# A nanobody on a sporulation protein: interface notes

## The surface under the binder

The target is a sporulation protein from Bacillaceae, and the sequence used may be only one domain of it. The nanobody covers a patch made mostly of neighbouring strands, with some loop residues at its rim. The patch is mixed: greasy and aromatic side chains lie in the middle, lysines sit on one side, and acidic and polar residues are scattered around them. Both the complexes and the verdicts on binding were computed from models, and nothing here was measured.

Target sequence: MFKKCLHLLKIGSTNVDLVLDAYEYKSGELVTGYFEIKGGKLNQKIKRLECDLILKDTNTKKKQGIESATTILMTKTINSSEVTKIPFKYIIPTELQSTSKDFIYLFQTKIIFHDNLRDMDYDEIKICS

Starting nanobody: QVQLVESGGGVVQPGRSLRLSCAASGSNSVIFTMGWYRQAPGKQRELVASINTVIGRTNYADSVKGRFTISRDNSKNTMYLQMNSLKPEDTAVYYCYAQPVGDIDNEDDPGYIYWGQGTQVTVSS

The two are predicted to dock like this:
Amino acid sequence: MFKKCLHLLKIGSTNVDLVLDAYEYKSGELVTGYFEIKGGKLNQKIKRLECDLILKDTNTKKKQGIESATTILMTKTINSSEVTKIPFKYIIPTELQSTSKDFIYLFQTKIIFHDNLRDMDYDEIKICS
Amino acid sequence: QVQLVESGGGVVQPGRSLRLSCAASGSNSVIFTMGWYRQAPGKQRELVASINTVIGRTNYADSVKGRFTISRDNSKNTMYLQMNSLKPEDTAVYYCYAQPVGDIDNEDDPGYIYWGQGTQVTVSS
Repeated sequence: MFKKCLHLLKIGSTNVDLVLDAYEYKSGELVTGYFEIKGGKLNQKIKRLECDLILKDTNTKKKQGIESATTILMTKTINSSEVTKIPFKYIIPTELQSTSKDFIYLFQTKIIFHDNLRDMDYDEIKICS
Repeated sequence: QVQLVESGGGVVQPGRSLRLSCAASGSNSVIFTMGWYRQAPGKQRELVASINTVIGRTNYADSVKGRFTISRDNSKNTMYLQMNSLKPEDTAVYYCYAQPVGDIDNEDDPGYIYWGQGTQVTVSS
């Protein structure tokens, strides 16, 4: 495959995953974990990492951004097959509604590269009363 | 279809208080934002206050900060606007609005905005 075709199909591209220490929280709690970035076949320069708290409506399946959890500006090139971990901390808003049958909460993690390519991941959490 | 029922408008003297309420019903979608706009004679409709129903965050126009308080009753899908220290320049028709969850994956779907019929607030001596 051509390098350009591999990029378009995401074969061998860098990926990101958010790894959390727990998946159930109460409002006001500290969420801890880390981002795991795994280099693909090509070296890629990271521009930024974004993590947003998202609400997904269980009836309509629509996703709505609630707020940014973190934004990390970076100048790092991730090398082929390199693994990098970046700490994640976020305090759940104190007035956040508990998860119900009508919606769920997701963290949406995006990694944006210098060449405008990006990778994205979702991680569900529950907010207990 | 979301239906919004407003109440609490009226005529009051300067310095007095009013409490508006807005009840939402009929939504199959989560209501994400509620709030109040107002329109004075000869002026454009302006935001007064809004509340994010999920995280409880509020926003106020500068002209009402410290005098008006928006709140909601989570159990009743009802929103309130407490209006203290009313001034003649607060005279307007007040419109409740509600916006369901939009679609982050479809920029043409930010969530349809539903409006109430409006309630008149008149502040005069």

Residues are numbered sequentially along each chain, not by an antibody scheme. In the starting model, the binder's CDR1 lay near the target's Asp57, Asn59 and Phe103. CDR2 covered Leu55, Ile66 and Tyr105, with Arg57 of the binder in a salt bridge to Glu67 of the target. CDR3 ran along Lys62, Lys63 and Gln64, where the binder's Asp105 and Asp109 paired with Lys63 and Lys62.

Each step altered the incumbent, the best design so far, and the result replaced it only if its predicted binding was better.

## CDR1 and the lysine edge

Step 1 combined Asn28Leu/Val30Ala in CDR1. Predicted affinity was far lower, and the incumbent stayed. Asn28 had made a backbone hydrogen bond to the target's Asn59; Val30 had made one to Asp57 and rested against Asp102 and Phe103. The variant gave no reliable model, so its contacts can't be compared. Alanine's smaller side chain may have covered Phe103 less well, but the two changes were not separated.

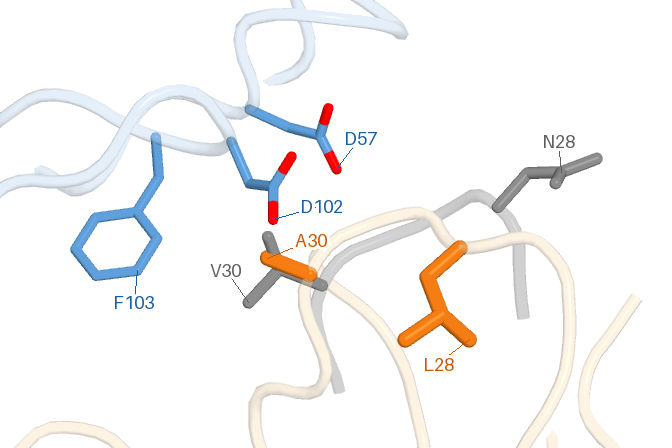
Close-up of Asn28Leu/Val30Ala beside the target's Asp57, Asp102 and Phe103, with the old side chains gray, the new ones orange and the target blue. Each close-up shows one of several predicted models, with close polar atoms joined by dashes; only those that persist from model to model count as bonds in the text.

Step 2 brought in two larger aromatics, Phe32Trp in CDR1 and Ile104Phe in CDR3. The pair was predicted to diminish binding, so the incumbent was retained. Phe32 had touched the target's Gln64 and Ile66, and Ile104 had lain on Lys63 while pairing with it backbone to backbone. In the new model the binder sat differently: Trp32 spread over Asp52 to Ser68, Phe104 reached Ile54 and Gly65, and the backbone pairing was gone. The added bulk probably did not fit the original arrangement.

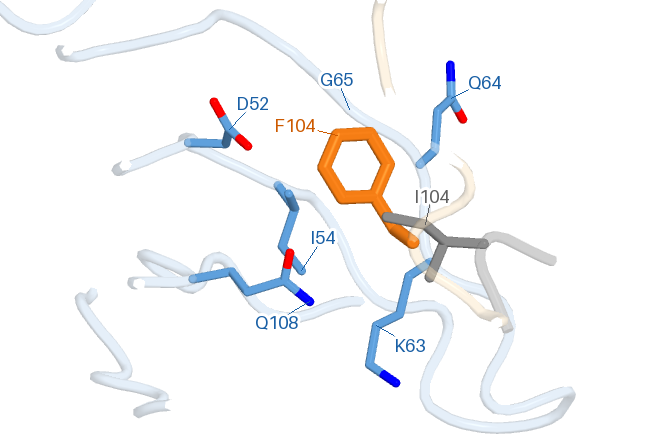
Close-up of Ile104Phe near the target's Asp52, Ile54, Lys63, Gln64, Gly65 and Gln108.

Step 3 was a single change in CDR3, Asp103Glu. It was predicted to weaken binding severely, and the incumbent remained. Asp103 had rested against the target's Lys62. Glutamate carries the same charge on a longer side chain, so length is the likelier problem, though no dependable model of the variant exists to show it.

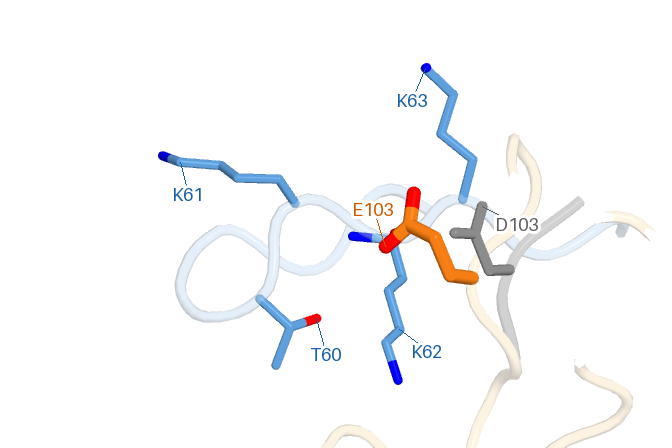
Asp103Glu laid onto the earlier design's pose, with the target's Thr60, Lys61, Lys62 and Lys63.

Step 4 touched all three loops with Val30Arg/Ile55Arg/Arg57Lys/Gly102Asp. Predicted affinity dropped a long way and nothing was carried forward. Ile55 had covered the target's Ile66 and Leu96, a greasy spot where a charged arginine seems poorly suited. Arg57 had held Glu67, and Gly102 had made a backbone hydrogen bond to Gln64. The modelled position was unreliable, and four changes at once leave the blame unassigned.

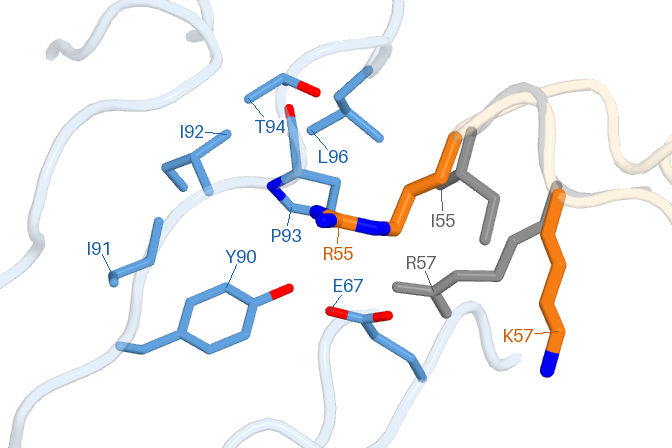
Ile55Arg/Arg57Lys laid onto the earlier design's pose, near the target's Glu67, Pro93 and Leu96.

## CDR1 facing Asp57 and Asn59

Step 5 was Ser29Gly. Predicted affinity was essentially unchanged, and the incumbent was kept. Serine had only grazed the target's Asp57 and Thr60, and glycine did the same, so there was little contact to lose.

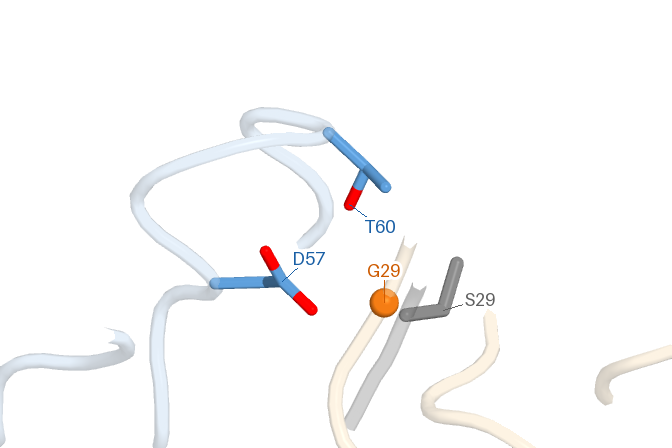
Close-up of Ser29Gly with the target's Asp57 and Thr60.

Step 6 paired Asn28His with Ser29Asn. The model predicted lower affinity, leaving the incumbent in place. His28 still made the backbone hydrogen bond to Asn59, and Asn29 still only brushed Asp57 and Thr60. Val30 gained a contact with Asp57, while Ile55 in CDR2 lost Leu96. These small shifts do not clearly explain the drop.

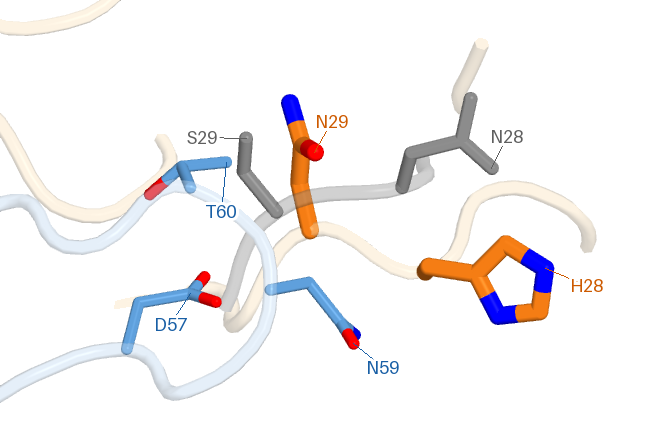
Close-up of Asn28His/Ser29Asn with the target's Asp57, Asn59 and Thr60.

Step 7 trimmed two side chains, Val30Gly in CDR1 and Thr53Ser in CDR2. This was predicted to reduce binding, and the incumbent held. Thr53 had made a backbone hydrogen bond to the target's Gln97. In the variant the binder shifted, and neither Gly30 nor Ser53 kept a steady contact. Glycine has no side chain to set against Phe103, which may have loosened CDR1.

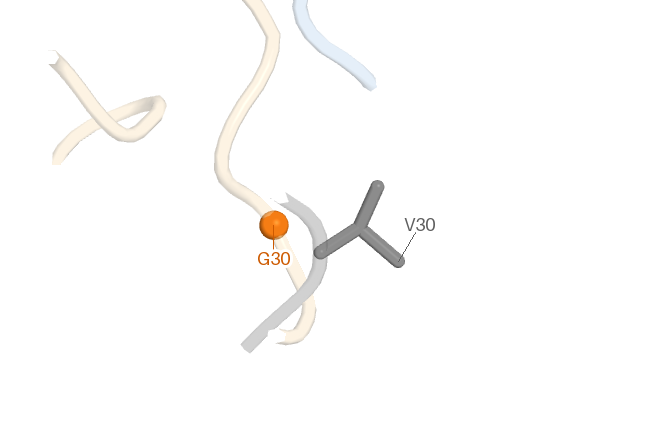
Close-up of Val30Gly, with the old binder laid onto the new pose and no target residue near enough to be drawn.

Step 8 joined Val30Ile/Val54Arg/Gly56His/Val101His. Predicted binding was far poorer, and the set was dropped. Val54 had sat on the target's Leu55 and Tyr105, Val101 had rested on Lys62 and Gln64, and Gly56 had hardly met Glu95. Charged Arg54 is an awkward replacement on that greasy ground, a plausible factor only, since the variant's placement was not trustworthy.

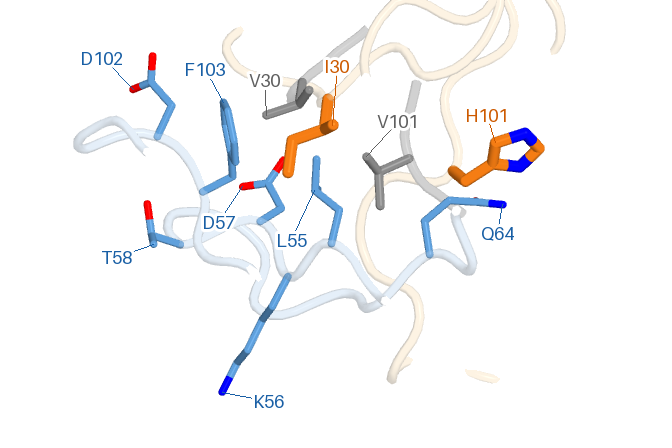
Val30Ile/Val101His laid onto the earlier design's pose, near the target's Leu55, Asp57, Gln64, Asp102 and Phe103.

Step 9 tested Val30Arg alone. It was predicted to cut affinity heavily, and the incumbent stood. With only this position altered, the fall belongs to it. Arginine is long and charged where a compact valine had met Phe103, and the nearby aspartates evidently did not make up for that in the prediction. No reliable contacts were available for the variant.

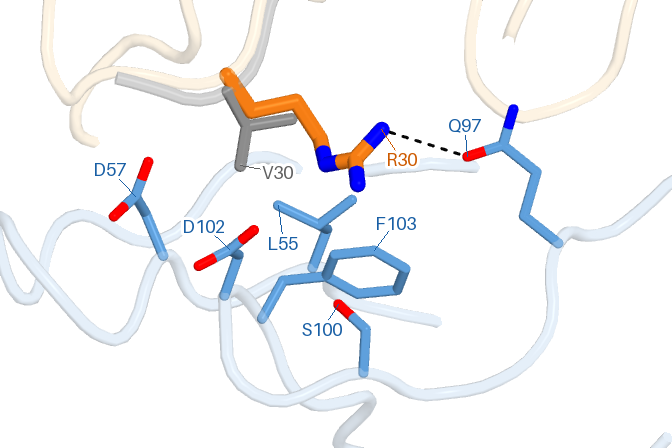
Close-up of Val30Arg near the target's Leu55, Asp57, Asp102 and Phe103.

Step 10 introduced Ser29Tyr in CDR1 and Gly102Glu in CDR3. Predicted affinity was lower, and neither change was adopted. Tyr29 now lay on the target's Thr60, and Glu102 kept the backbone hydrogen bond to Gln64 while adding side-chain contact with it. Val30 and Ile104 gained contacts too. More contact came with a worse prediction, and the model does not show why.

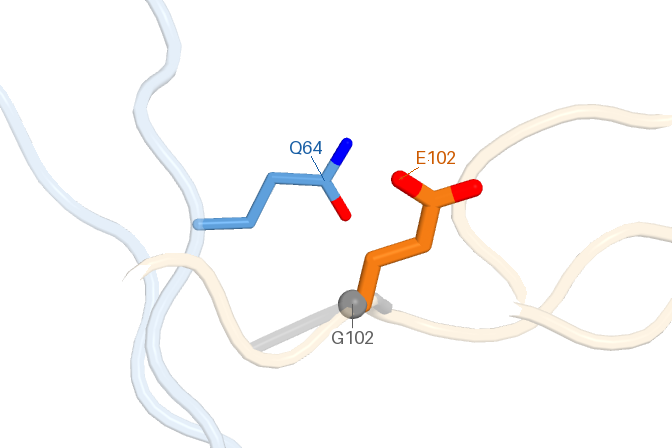
Close-up of Gly102Glu with the target's Gln64.

## CDR2 over the greasy strands

Step 11 was Val54Ile, in the middle of CDR2. It was predicted to boost binding and became the new incumbent. Ile54 kept its neighbours Leu55 and Tyr105 and its backbone pairing with Gln97, while Val30 gained contact with Asp57. Isoleucine is slightly larger than valine and equally greasy, so it may have filled this spot better.

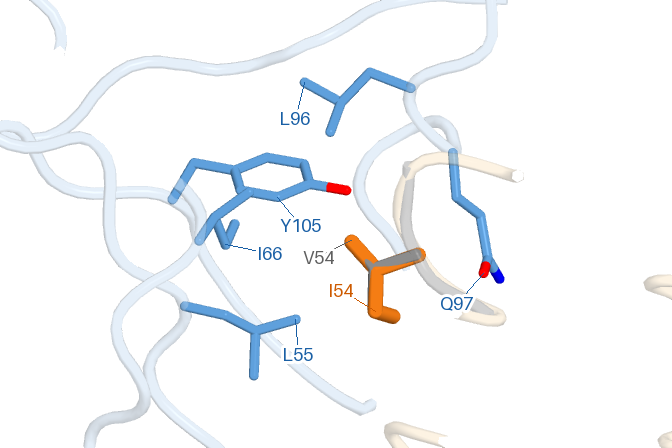
Close-up of Val54Ile with the target's Leu55, Ile66, Leu96, Gln97 and Tyr105.

Step 12 placed Ser29Asn/Phe32Ile/Gly56Pro/Asp105Ser on that design. Predicted binding fell sharply, and the incumbent was unchanged. Ile32 left Gln64 and Ile66 for Leu55, and Pro56 settled against Glu95. Ser105, lacking a charge, lost the salt bridge that Asp105 had made with Lys63. That loss is a reasonable suspect, but the other three changes cannot be cleared.

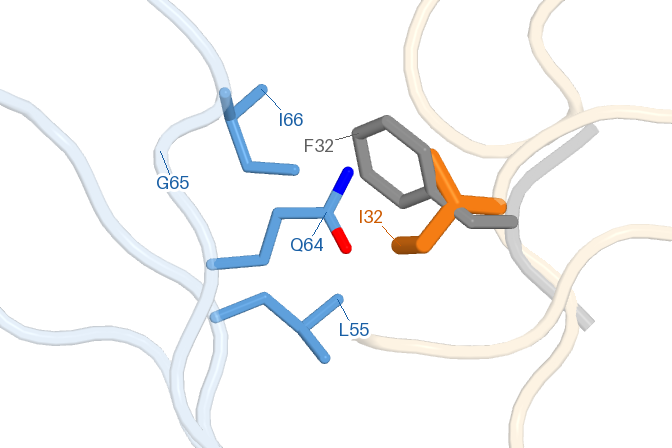
Close-up of Phe32Ile with the target's Leu55, Gln64, Gly65 and Ile66.

Step 13 comprised Ile55Leu in CDR2 and Pro100Glu in CDR3. Predicted affinity was higher, and both changes were carried forward. Leu55 stayed on the target's Ile66 and exchanged Leu96 for Pro93, still greasy against greasy. Position 100 met nothing on the target before or after. Ser29 gained a hydrogen bond to Asp57, and Ile54 reached Phe103. How much each change contributed is unknown.

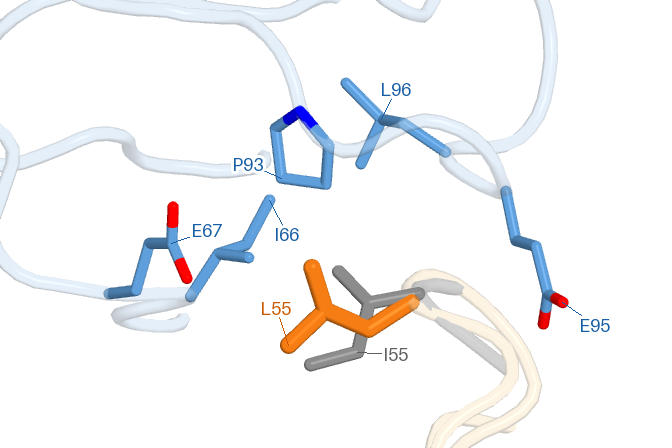
Close-up of Ile55Leu with the target's Ile66, Glu67, Pro93, Glu95 and Leu96.

## Position 32 and the neighbouring loops

Step 14 was Phe32Leu by itself. The prediction barely moved, and the incumbent stayed. In this incumbent Phe32 touched only the target's Gln64, and Leu32 did likewise, so the aromatic ring seems not to have been essential.

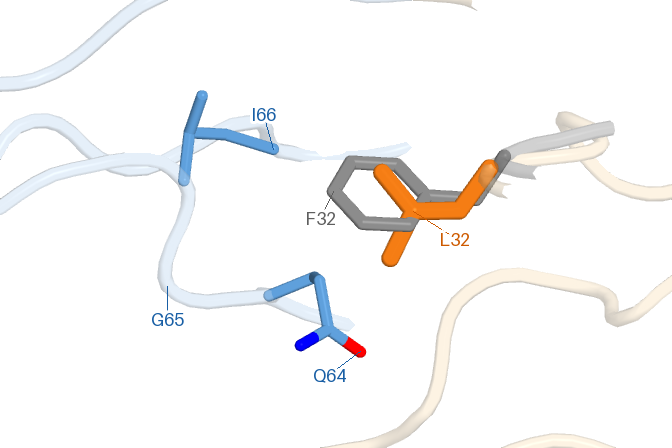
Close-up of Phe32Leu with the target's Gln64, Gly65 and Ile66.

Step 15 used the same Phe32Leu with Thr33Ile/Gly56Asn/Tyr112Asp. The set was predicted to improve binding and became the incumbent. The visible gain was at position 56, where the asparagine side chain made hydrogen bonds to the backbone of Glu95 and to Gln97; glycine has no side chain to do so. Positions 33 and 112 had no steady target contact, and Val30 and Val101 each lost touch with Asp57. Asn56 is a likely contributor, not a proven one.

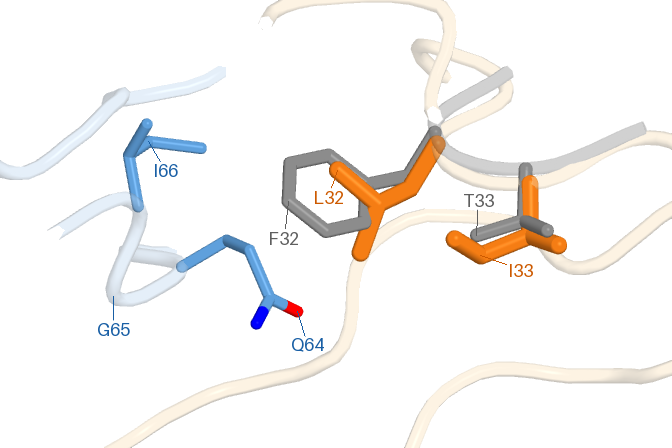
Close-up of Phe32Leu/Thr33Ile with the target's Gln64, Gly65 and Ile66.

Step 16 reverted two positions, Leu32Phe and Ile54Val. Predicted affinity was about level, so the incumbent was not replaced. Phe32 regained Ile66, whereas Val54 lost Phe103 and Ser29 lost its hydrogen bond to Asp57. These gains and losses may have offset one another.

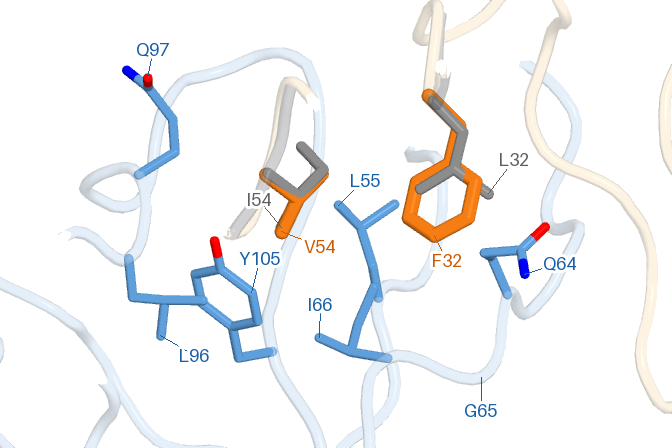
Close-up of Leu32Phe/Ile54Val with the target's Leu55, Gln64, Ile66, Gln97 and Tyr105.

Step 17 put leucine at two loop positions, Asn28Leu and Gly102Leu. A much lower affinity was predicted, and the incumbent was kept. Leu28 lost the backbone hydrogen bond to Asn59, Ser29 lost its bond to Asp57, and Val30 moved off Leu55. Leu102 kept its backbone bond to Gln64. The damage was therefore most visible in CDR1, where greasy leucine may suit the polar surroundings poorly.

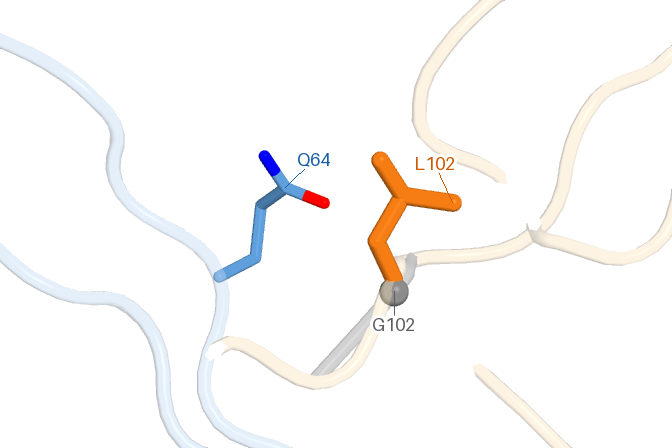
Close-up of Gly102Leu with the target's Gln64.

## The resulting interface

The best design overall was the one from step 15, with predicted affinity far higher than the start's. It carries Phe32Leu/Thr33Ile/Val54Ile/Ile55Leu/Gly56Asn/Pro100Glu/Tyr112Asp.

Best design: QVQLVESGGGVVQPGRSLRLSCAASGSNSVILIMGWYRQAPGKQRELVASINTILNRTNYADSVKGRFTISRDNSKNTMYLQMNSLKPEDTAVYYCYAQEVGDIDNEDDPGDIYWGQGTQVTVSS

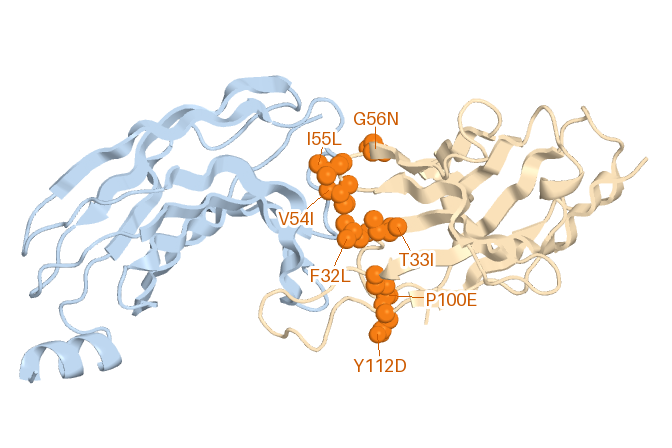
The whole final complex, with the target pale blue, the binder pale orange and the side chains that differ from the start shown as orange spheres.

## What this target wants from a binder

Over the target's Leu55, Ile66, Phe103 and Tyr105, the predictions favor greasy, mid-sized side chains at binder positions 54 and 55. Isoleucine helped at 54 when tested alone, though valine later did about as well alongside Phe32. Leucine at 55 arrived with another change. Arginine at either position appeared only in sets that fared badly.

Position 30 favored valine. Arginine alone was strongly disfavored, and alanine, glycine and isoleucine all sat in losing combinations. Asparagine is the safer choice at 28, while 29 tolerated glycine; larger residues there came only in sets that did worse. Position 32 accepted phenylalanine or leucine.

Facing Lys62 and Lys63, the binder should keep its acids. Aspartate at 103 was clearly preferred to glutamate, so the length of the side chain matters as well as its charge. Asp105 is worth keeping for its salt bridge, though its loss was tested only among other changes, and Asp109 was never varied. Glycine at 102 is the cautious choice, since every replacement came in a poorer set. At the rim, Arg57 pairs with Glu67, and a polar side chain such as asparagine at 56 can reach Glu95 and Gln97.

The predictions advise against charge on the greasy centre, extra bulk where the loops already fit, and counting contacts as proof of better binding.